The target was a Sel1 repeat family protein from Reyranella soli.

Target sequence: MGADRGDPACQSMLGLLYFRGQGVPQDYVLAHKWLNLAASAAEPDAVGWRDQIASMMTSQQIAEAQRLARDWKPK

Starting minibinder sequence: SREIEKVKKEIRRTARELLKIFEKSFKLQKKYARKAAEIKKSGEGSEEKLAKLFRKFEKEDKKIDKKFEEPVKKWYELEEELEKLEQ

Backbone model:
């Protein structure tokens, strides 16, 4: 749901749900995207979680996640 | 509307509750990663020790997984309710 994707805590949560595959298929690219957005909004711990997830990704996956975060627009 | 803002507030509360559980999950992973590195550094009999360590990690991780169940369900229910209200 897009309504709370602008809230940094909700962005961290969505990223972590994708990281574990909780209710959605596991997807590290989307996890990184949402944690990167939360980190840019200064959400606590989001940088650390993003970087930990990035250590499990290829450079191509990280570049795609960064592109998705850059292109994201709040509703 | 006042109903929409109430649901958004509850979504944020639920997100912060879940973030605390994720913090515990990451701390557990770091703890066991350090223990695994120590066993690998020793070298001797490490395969059996690593297997025992992994089983112990799995038991603790399952307890954390159970903590996610109710709040994750609540999160998705609240997101669905918000979607209906915003139609």
């Amino acid at each position: 749901m897009g309504a709370d994707r602008g809230d940094p805590a909700c962005q961290s949560m969505l990223g972590l749900l994708y990281f574990r595959g909780q209710g959605v298929p596991q997807d590290y690219v989307l996890a990184h995207k949402w944690l990167n957005l939360a980190a840019s909004a200064a959400e606590p711990d989001a940088v650390g979680w993003r970087d930990q997830i990035a250590s499990m990704m290829t450079s191509q996956q990280i570049a795609e996640a960064q592109r998705l975060a850059r292109d994201w627009k709040p509703k | 509307s006042r109903e929409i803002e109430k649901v958004k507030k509850e979504i944020r509360r639920t997100a912060r509750e879940l973030l605390k559980i994720f913090e515990k999950s990451f701390k557990l992973q770091k703890k066991y990663a350090r223990k695994a590195a120590e066993i690998k550094k020793s070298g001797e009999g490490s395969e059996e020790k690593l297997a025992k360590l992994f089983r112990k990690f799995e038991k603790e991780d399952k307890k954390i997984d159970k903590k996610f169940e109710e709040p994750v369900k609540k999160w998705y229910e609240l997101e669905e309710e918000l979607e209906k209200l915003e139609q």

Every structure and every change in binding described here was predicted, and none was measured.

The first mutant, F22L, ranked level with the starting design, which remained the current lead. Phe22, on the binder's first helix, lay against the target's Met13, Leu16, Leu17 and Arg20. Leucine lost Arg20 but kept the hydrophobic partners, which apparently sufficed in this background.

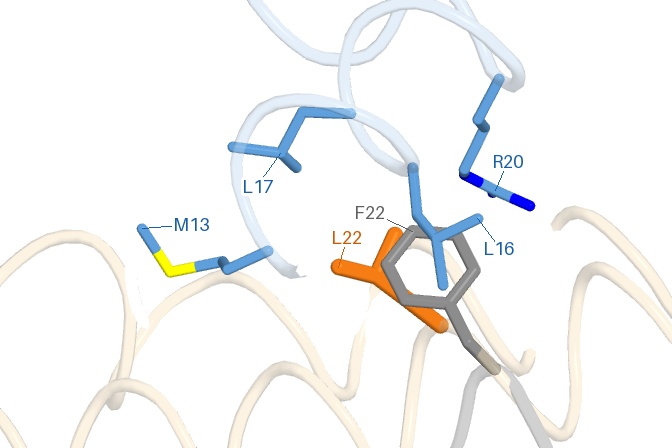
F22L beside target Met13, Leu16, Leu17 and Arg20, with the old side chain gray, the new one orange and target residues blue. Each close-up shows one of several predicted models, with close polar atoms joined by dashes; the discussion ignores those that don't recur across predictions.

R16Y left computed binding about where it was. Arg16, also on the first helix, rested on target Ala9 and formed a salt bridge with Glu43. Tyrosine kept only the Ala9 contact, while binder Glu79 gained a salt bridge to target Arg5. The original ion pair was either worth little or compensated for.

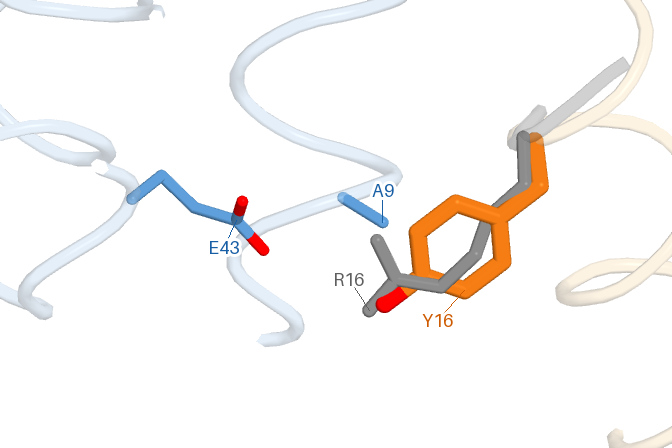
R16Y with target Ala9 and Glu43.

F26A made no appreciable difference to the ranking. The Phe26 ring reached from the first helix to the target's Leu16, Phe19, Trp49 and Gln52, whereas alanine held no lasting contact. The contacts do not explain why so large a truncation was tolerated.

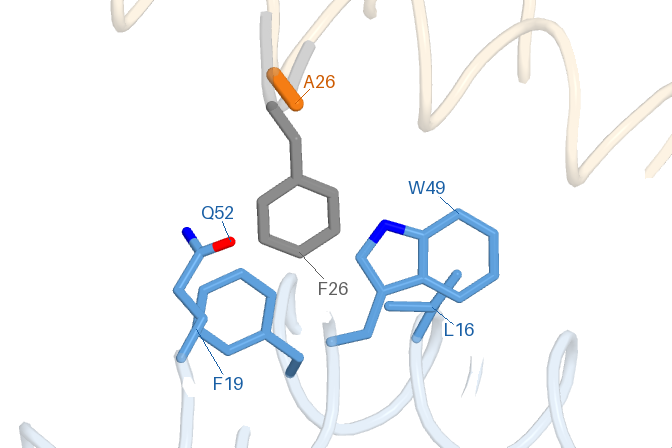
F26A with target Leu16, Phe19, Trp49 and Gln52.

With S25G, predicted binding was essentially unchanged. Ser25 on the first helix hydrogen-bonded to target Arg20, and glycine only grazed that residue. The bond seemed dispensable, perhaps because binder Asp65 also held the arginine through a salt bridge.

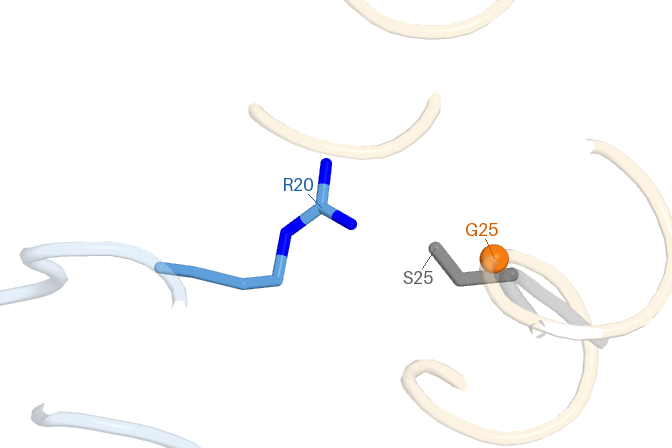
S25G with target Arg20.

V72Y, on the second helix, tied with the current lead. Valine had hardly reached target Leu17 and Gln22, and tyrosine settled against both. However, binder Phe22 lost target Leu17, and binder Ser25 and Phe68 lost their interactions with target Arg20, so gains and losses may have cancelled.

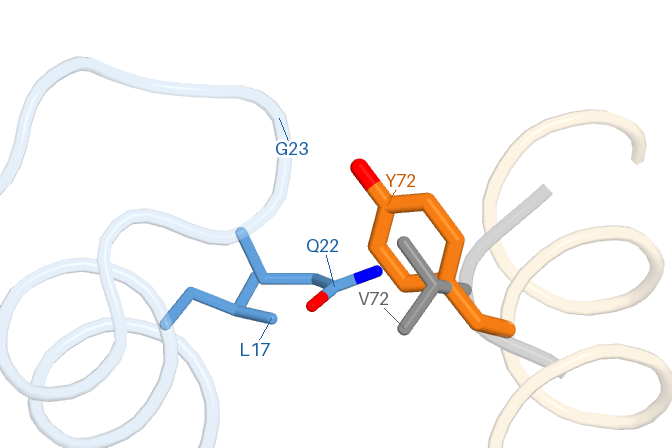
V72Y with target Leu17, Gln22 and Gly23.

F22W was a poorer predicted binder. Tryptophan kept the target's Leu16 and Arg20 and reached Phe19, but gave up Met13 and Leu17, which both phenylalanine and leucine had covered. The indole was probably too bulky to sit in the same hydrophobic patch.

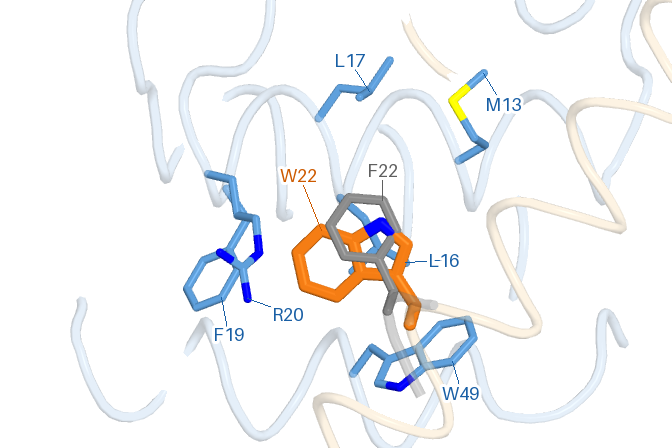
F22W with target Met13, Leu16, Leu17, Phe19 and Arg20.

F26W ranked about the same as the current lead. Tryptophan stayed on target Trp49 and Gln52 but left Leu16 and Phe19. Together with the alanine result, this suggested that the starting design was fairly indifferent to side-chain size at binder position 26.

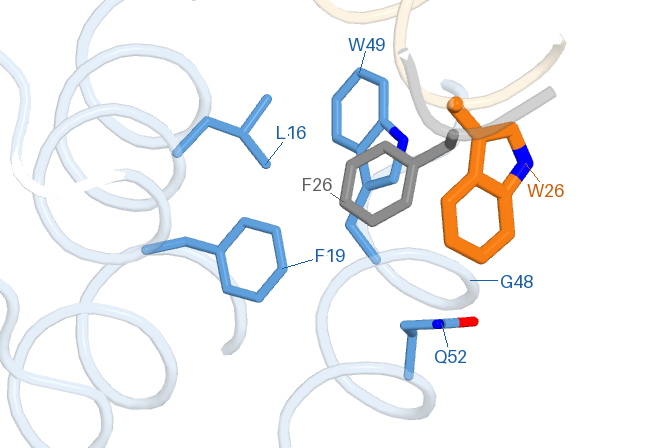
F26W with target Leu16, Phe19, Trp49 and Gln52.

After R12L, the modelled interface was neither better nor worse. Arg12 on the first helix had leaned on target Asp7 and formed a salt bridge with it, while leucine merely brushed Asp7 and Ala9. The ion pair evidently added little, as is common when water competes for the charges.

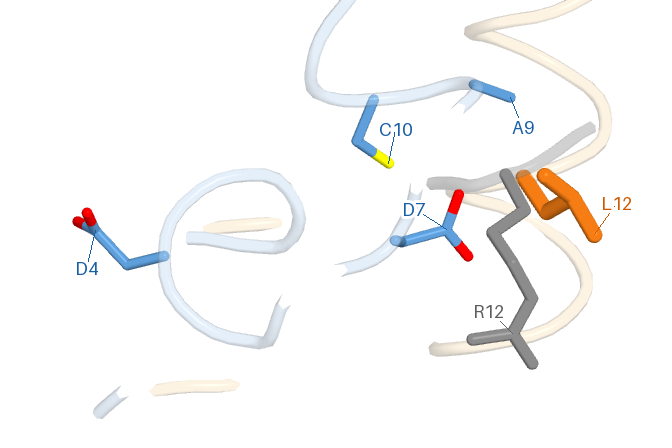
R12L with target Asp4, Asp7, Ala9 and Cys10.

E79K sent computed binding up sharply, and this mutant became the current lead. Glu79 on the second helix had lain against target Met1, whereas lysine only skimmed Gly2 and Cys10. The gains came on the first helix, where binder Glu23 hydrogen-bonded to target Trp49, binder Phe26 reached target Ile53, and binder Lys30 met target Gln52. Binder Trp75 lost target Cys10. Reversing the charge near target Asp4 may have helped the binder settle, but the lysine's own contacts do not account for so large an effect.

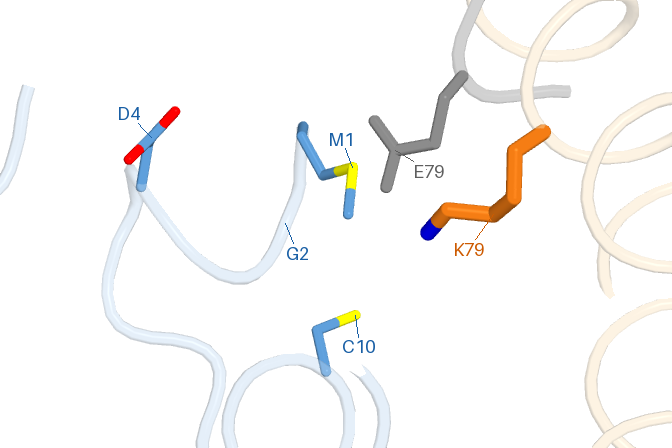
E79K with target Met1, Gly2, Asp4 and Cys10.

W75F, made with Lys79 in place, ranked far lower. In the current lead, Trp75 on the second helix spanned target Met13 and Leu17, and the smaller ring retained only Met13. The links from binder Glu23 to target Trp49 and from binder Lys30 to target Gln52 also disappeared, suggesting that the broad indole helped seat both helices.

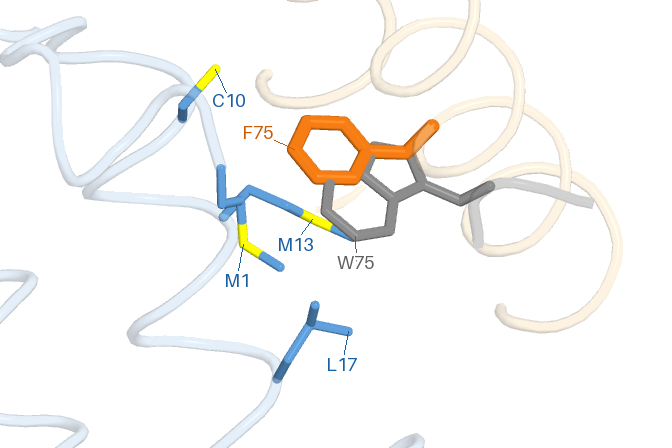
W75F with target Met1, Cys10, Met13 and Leu17.

The modelled interface deteriorated with F22M. Phenylalanine had contacted target Leu16, Leu17 and Arg20, but the binder moved, and methionine lay instead among Phe19, Trp49, Gln52 and Ile53. Binder Leu18 and Leu19 both came off target Met13, and binder Glu23 lost its hydrogen bond. A flexible side chain may have fixed the helix less well than a ring.

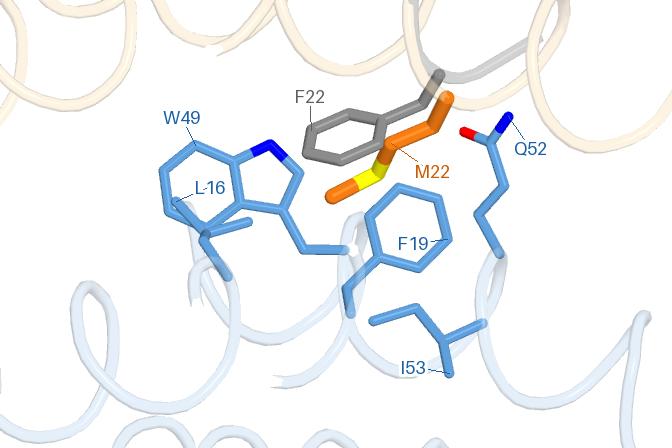
F22M with target Leu16, Phe19, Trp49, Gln52 and Ile53, the old binder superimposed on the new pose.

L19Y was superior by the score and joined E79K in the current lead. Leu19 on the first helix had touched target Met13 and Trp49. Tyrosine kept both and added Leu16, presumably because its ring covered more of this nonpolar surface. The gain came even though binder Lys30 drew back from target Gln52.

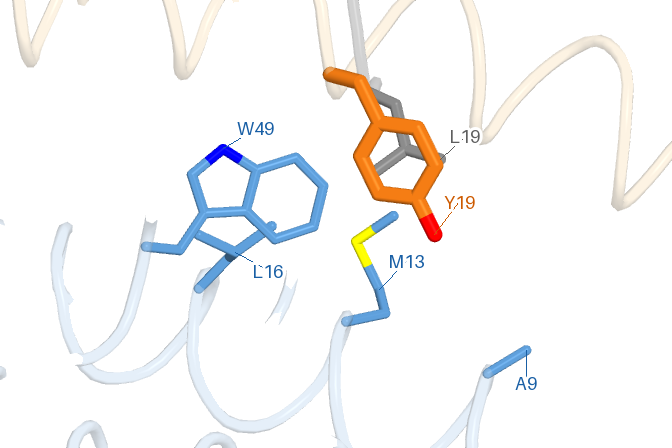
L19Y with target Ala9, Met13, Leu16 and Trp49.

Computed binding went down with K30L. Lys30 on the first helix now made only glancing contact with target Gln52, and leucine found no steady partner. On the other helix, binder Tyr76 lost target Leu17. A charged side chain may suit this marginal position better than a greasy one, although the local contacts explain little.

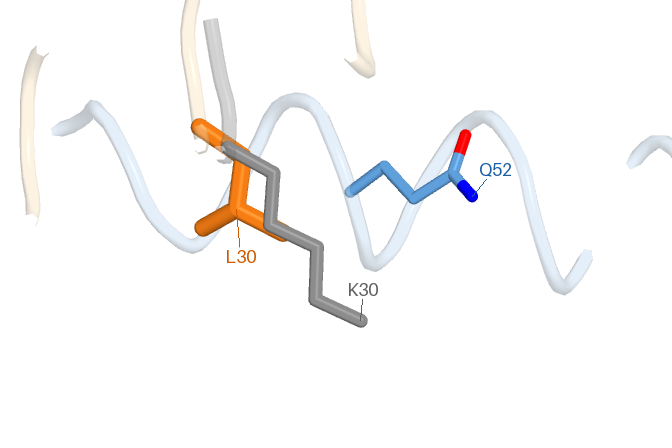
K30L with target Gln52.

Y19A ranked lower than the current lead. Alanine still touched target Trp49 but could not reach Met13 or Leu16. This agreed with the step from leucine to tyrosine, since in both comparisons the side chain covering more of the patch was favored.

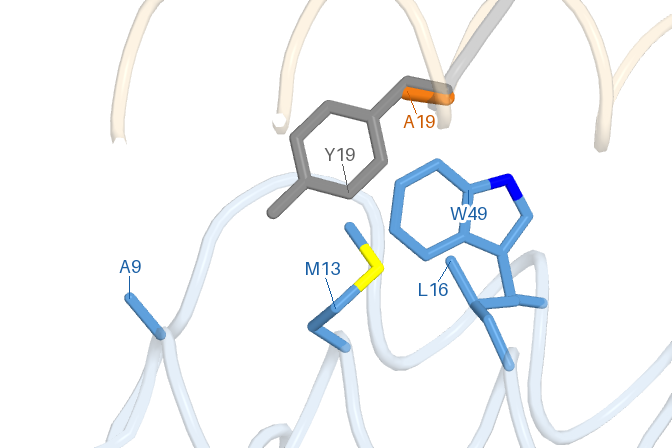
Y19A with target Ala9, Met13, Leu16 and Trp49.

L18Y proved inferior by the score. Leu18 on the first helix had rested on target Met13 alone, and tyrosine added Leu16, Leu17 and Gln22, with a hydrogen bond to the last. The binder changed position, however, taking its Phe22 off target Met13 and Leu17 and its Ser25 away from target Arg20. The new ring appeared to gain its contacts at its neighbours' expense.

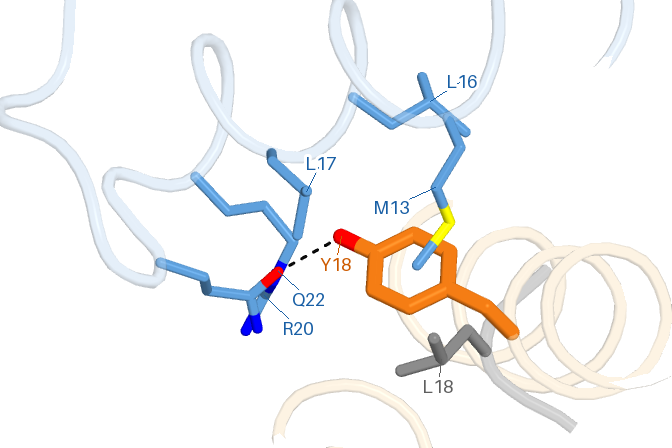
L18Y with target Met13, Leu16, Leu17, Arg20 and Gln22, the old binder superimposed on the new pose.

F22L, now made alongside Tyr19 and Lys79, gave a far poorer predicted binder. This time leucine left target Met13 and Leu17, keeping Leu16 and Arg20 and picking up Phe19 and Trp49. Binder Tyr19 exchanged target Met13 for Ser12 and Asp45, binder Phe26 exchanged target Leu16 for Met56, and the hydrogen bond from binder Glu23 was lost. The same mutation had been neutral in the starting design, so the interface had apparently come to depend on the phenyl ring.

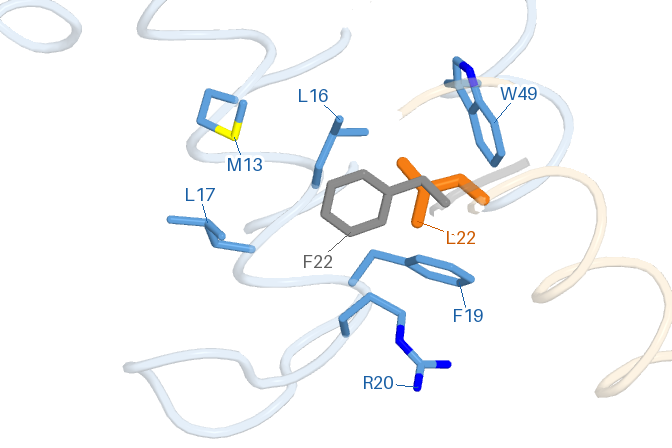
F22L with target Met13, Leu16, Leu17, Phe19, Arg20 and Trp49.

A37Q had no discernible effect on the ranking. Neither alanine nor glutamine at this position, farther along the first helix, made lasting contact with the target, as would be expected of a site outside the interface.

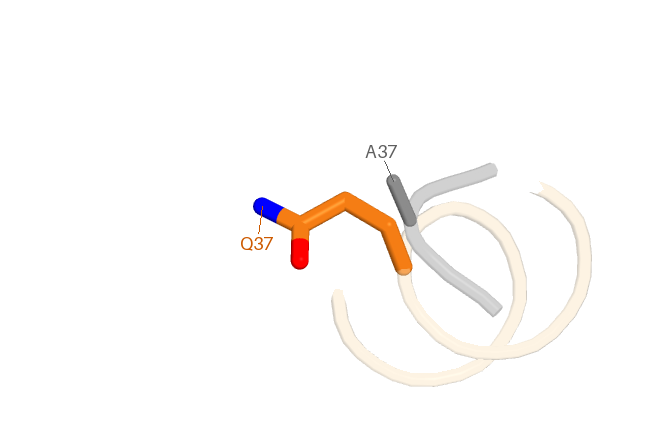
A37Q, with no target residue near enough to be drawn.

F68L improved the modelled interface and was carried forward. Leucine on the second helix touched target Arg20 and Gln22, just as phenylalanine had. Nearby, binder Asp61 gained a backbone hydrogen bond with target Arg20, and binder Ile64 closed against the same arginine. Binder Glu23 also settled onto target Trp49, although binder Phe22 lost target Met13 and Leu17. The smaller side chain may have let the second helix fit more closely around the arginine.

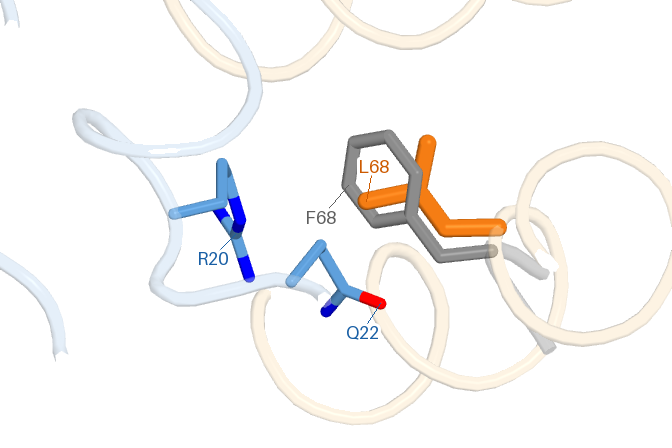
F68L with target Arg20 and Gln22.

The best design overall carried L19Y, F68L and E79K. It ranked far higher than the starting design, and its interface was predicted with confidence.

Final sequence: SREIEKVKKEIRRTARELYKIFEKSFKLQKKYARKAAEIKKSGEGSEEKLAKLFRKFEKEDKKIDKKLEEPVKKWYELKEELEKLEQ

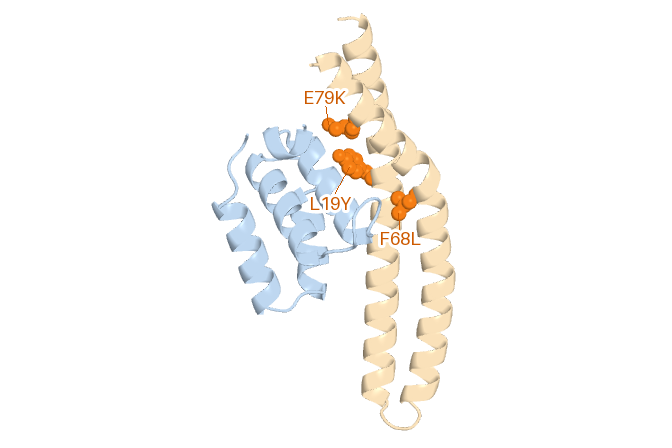
The final complex, with the target pale blue, the binder pale orange and the side chains changed by L19Y, F68L and E79K as orange spheres.

The predictions favored a binder that covered the target's hydrophobic surface at Met13, Leu16, Leu17 and Trp49 with side chains of well-matched size. On the binder, that meant tyrosine over leucine or alanine at position 19, tryptophan over phenylalanine at 75, and leucine over tyrosine at 18. Position 22 was best left as phenylalanine, since tryptophan and methionine ranked lower and leucine was tolerated only in the starting background. Binder Phe26 and Gln29 extended the interface toward target Phe19, Ile53 and Met56, though position 26 was permissive when varied early on, and binder Glu23 offered a hydrogen-bond acceptor to target Trp49.

Around target Arg20 and Gln22, the favored arrangement combined polar partners from binder Ser25, Asp61 and Asp65 with aliphatic support from Ile64, Leu68 and Val72, while binder Tyr76 hydrogen-bonded to the backbone of target Gln22. At the margins, lysine was preferred to glutamate at binder position 79 and to leucine at 30, whereas the starting salt bridges from positions 12 and 16 were individually dispensable. The changes to avoid, by these predictions, were shrinking the aromatic side chains at binder positions 19, 22 and 75, and adding bulk at 18 or 22, where new contacts came at the cost of existing ones.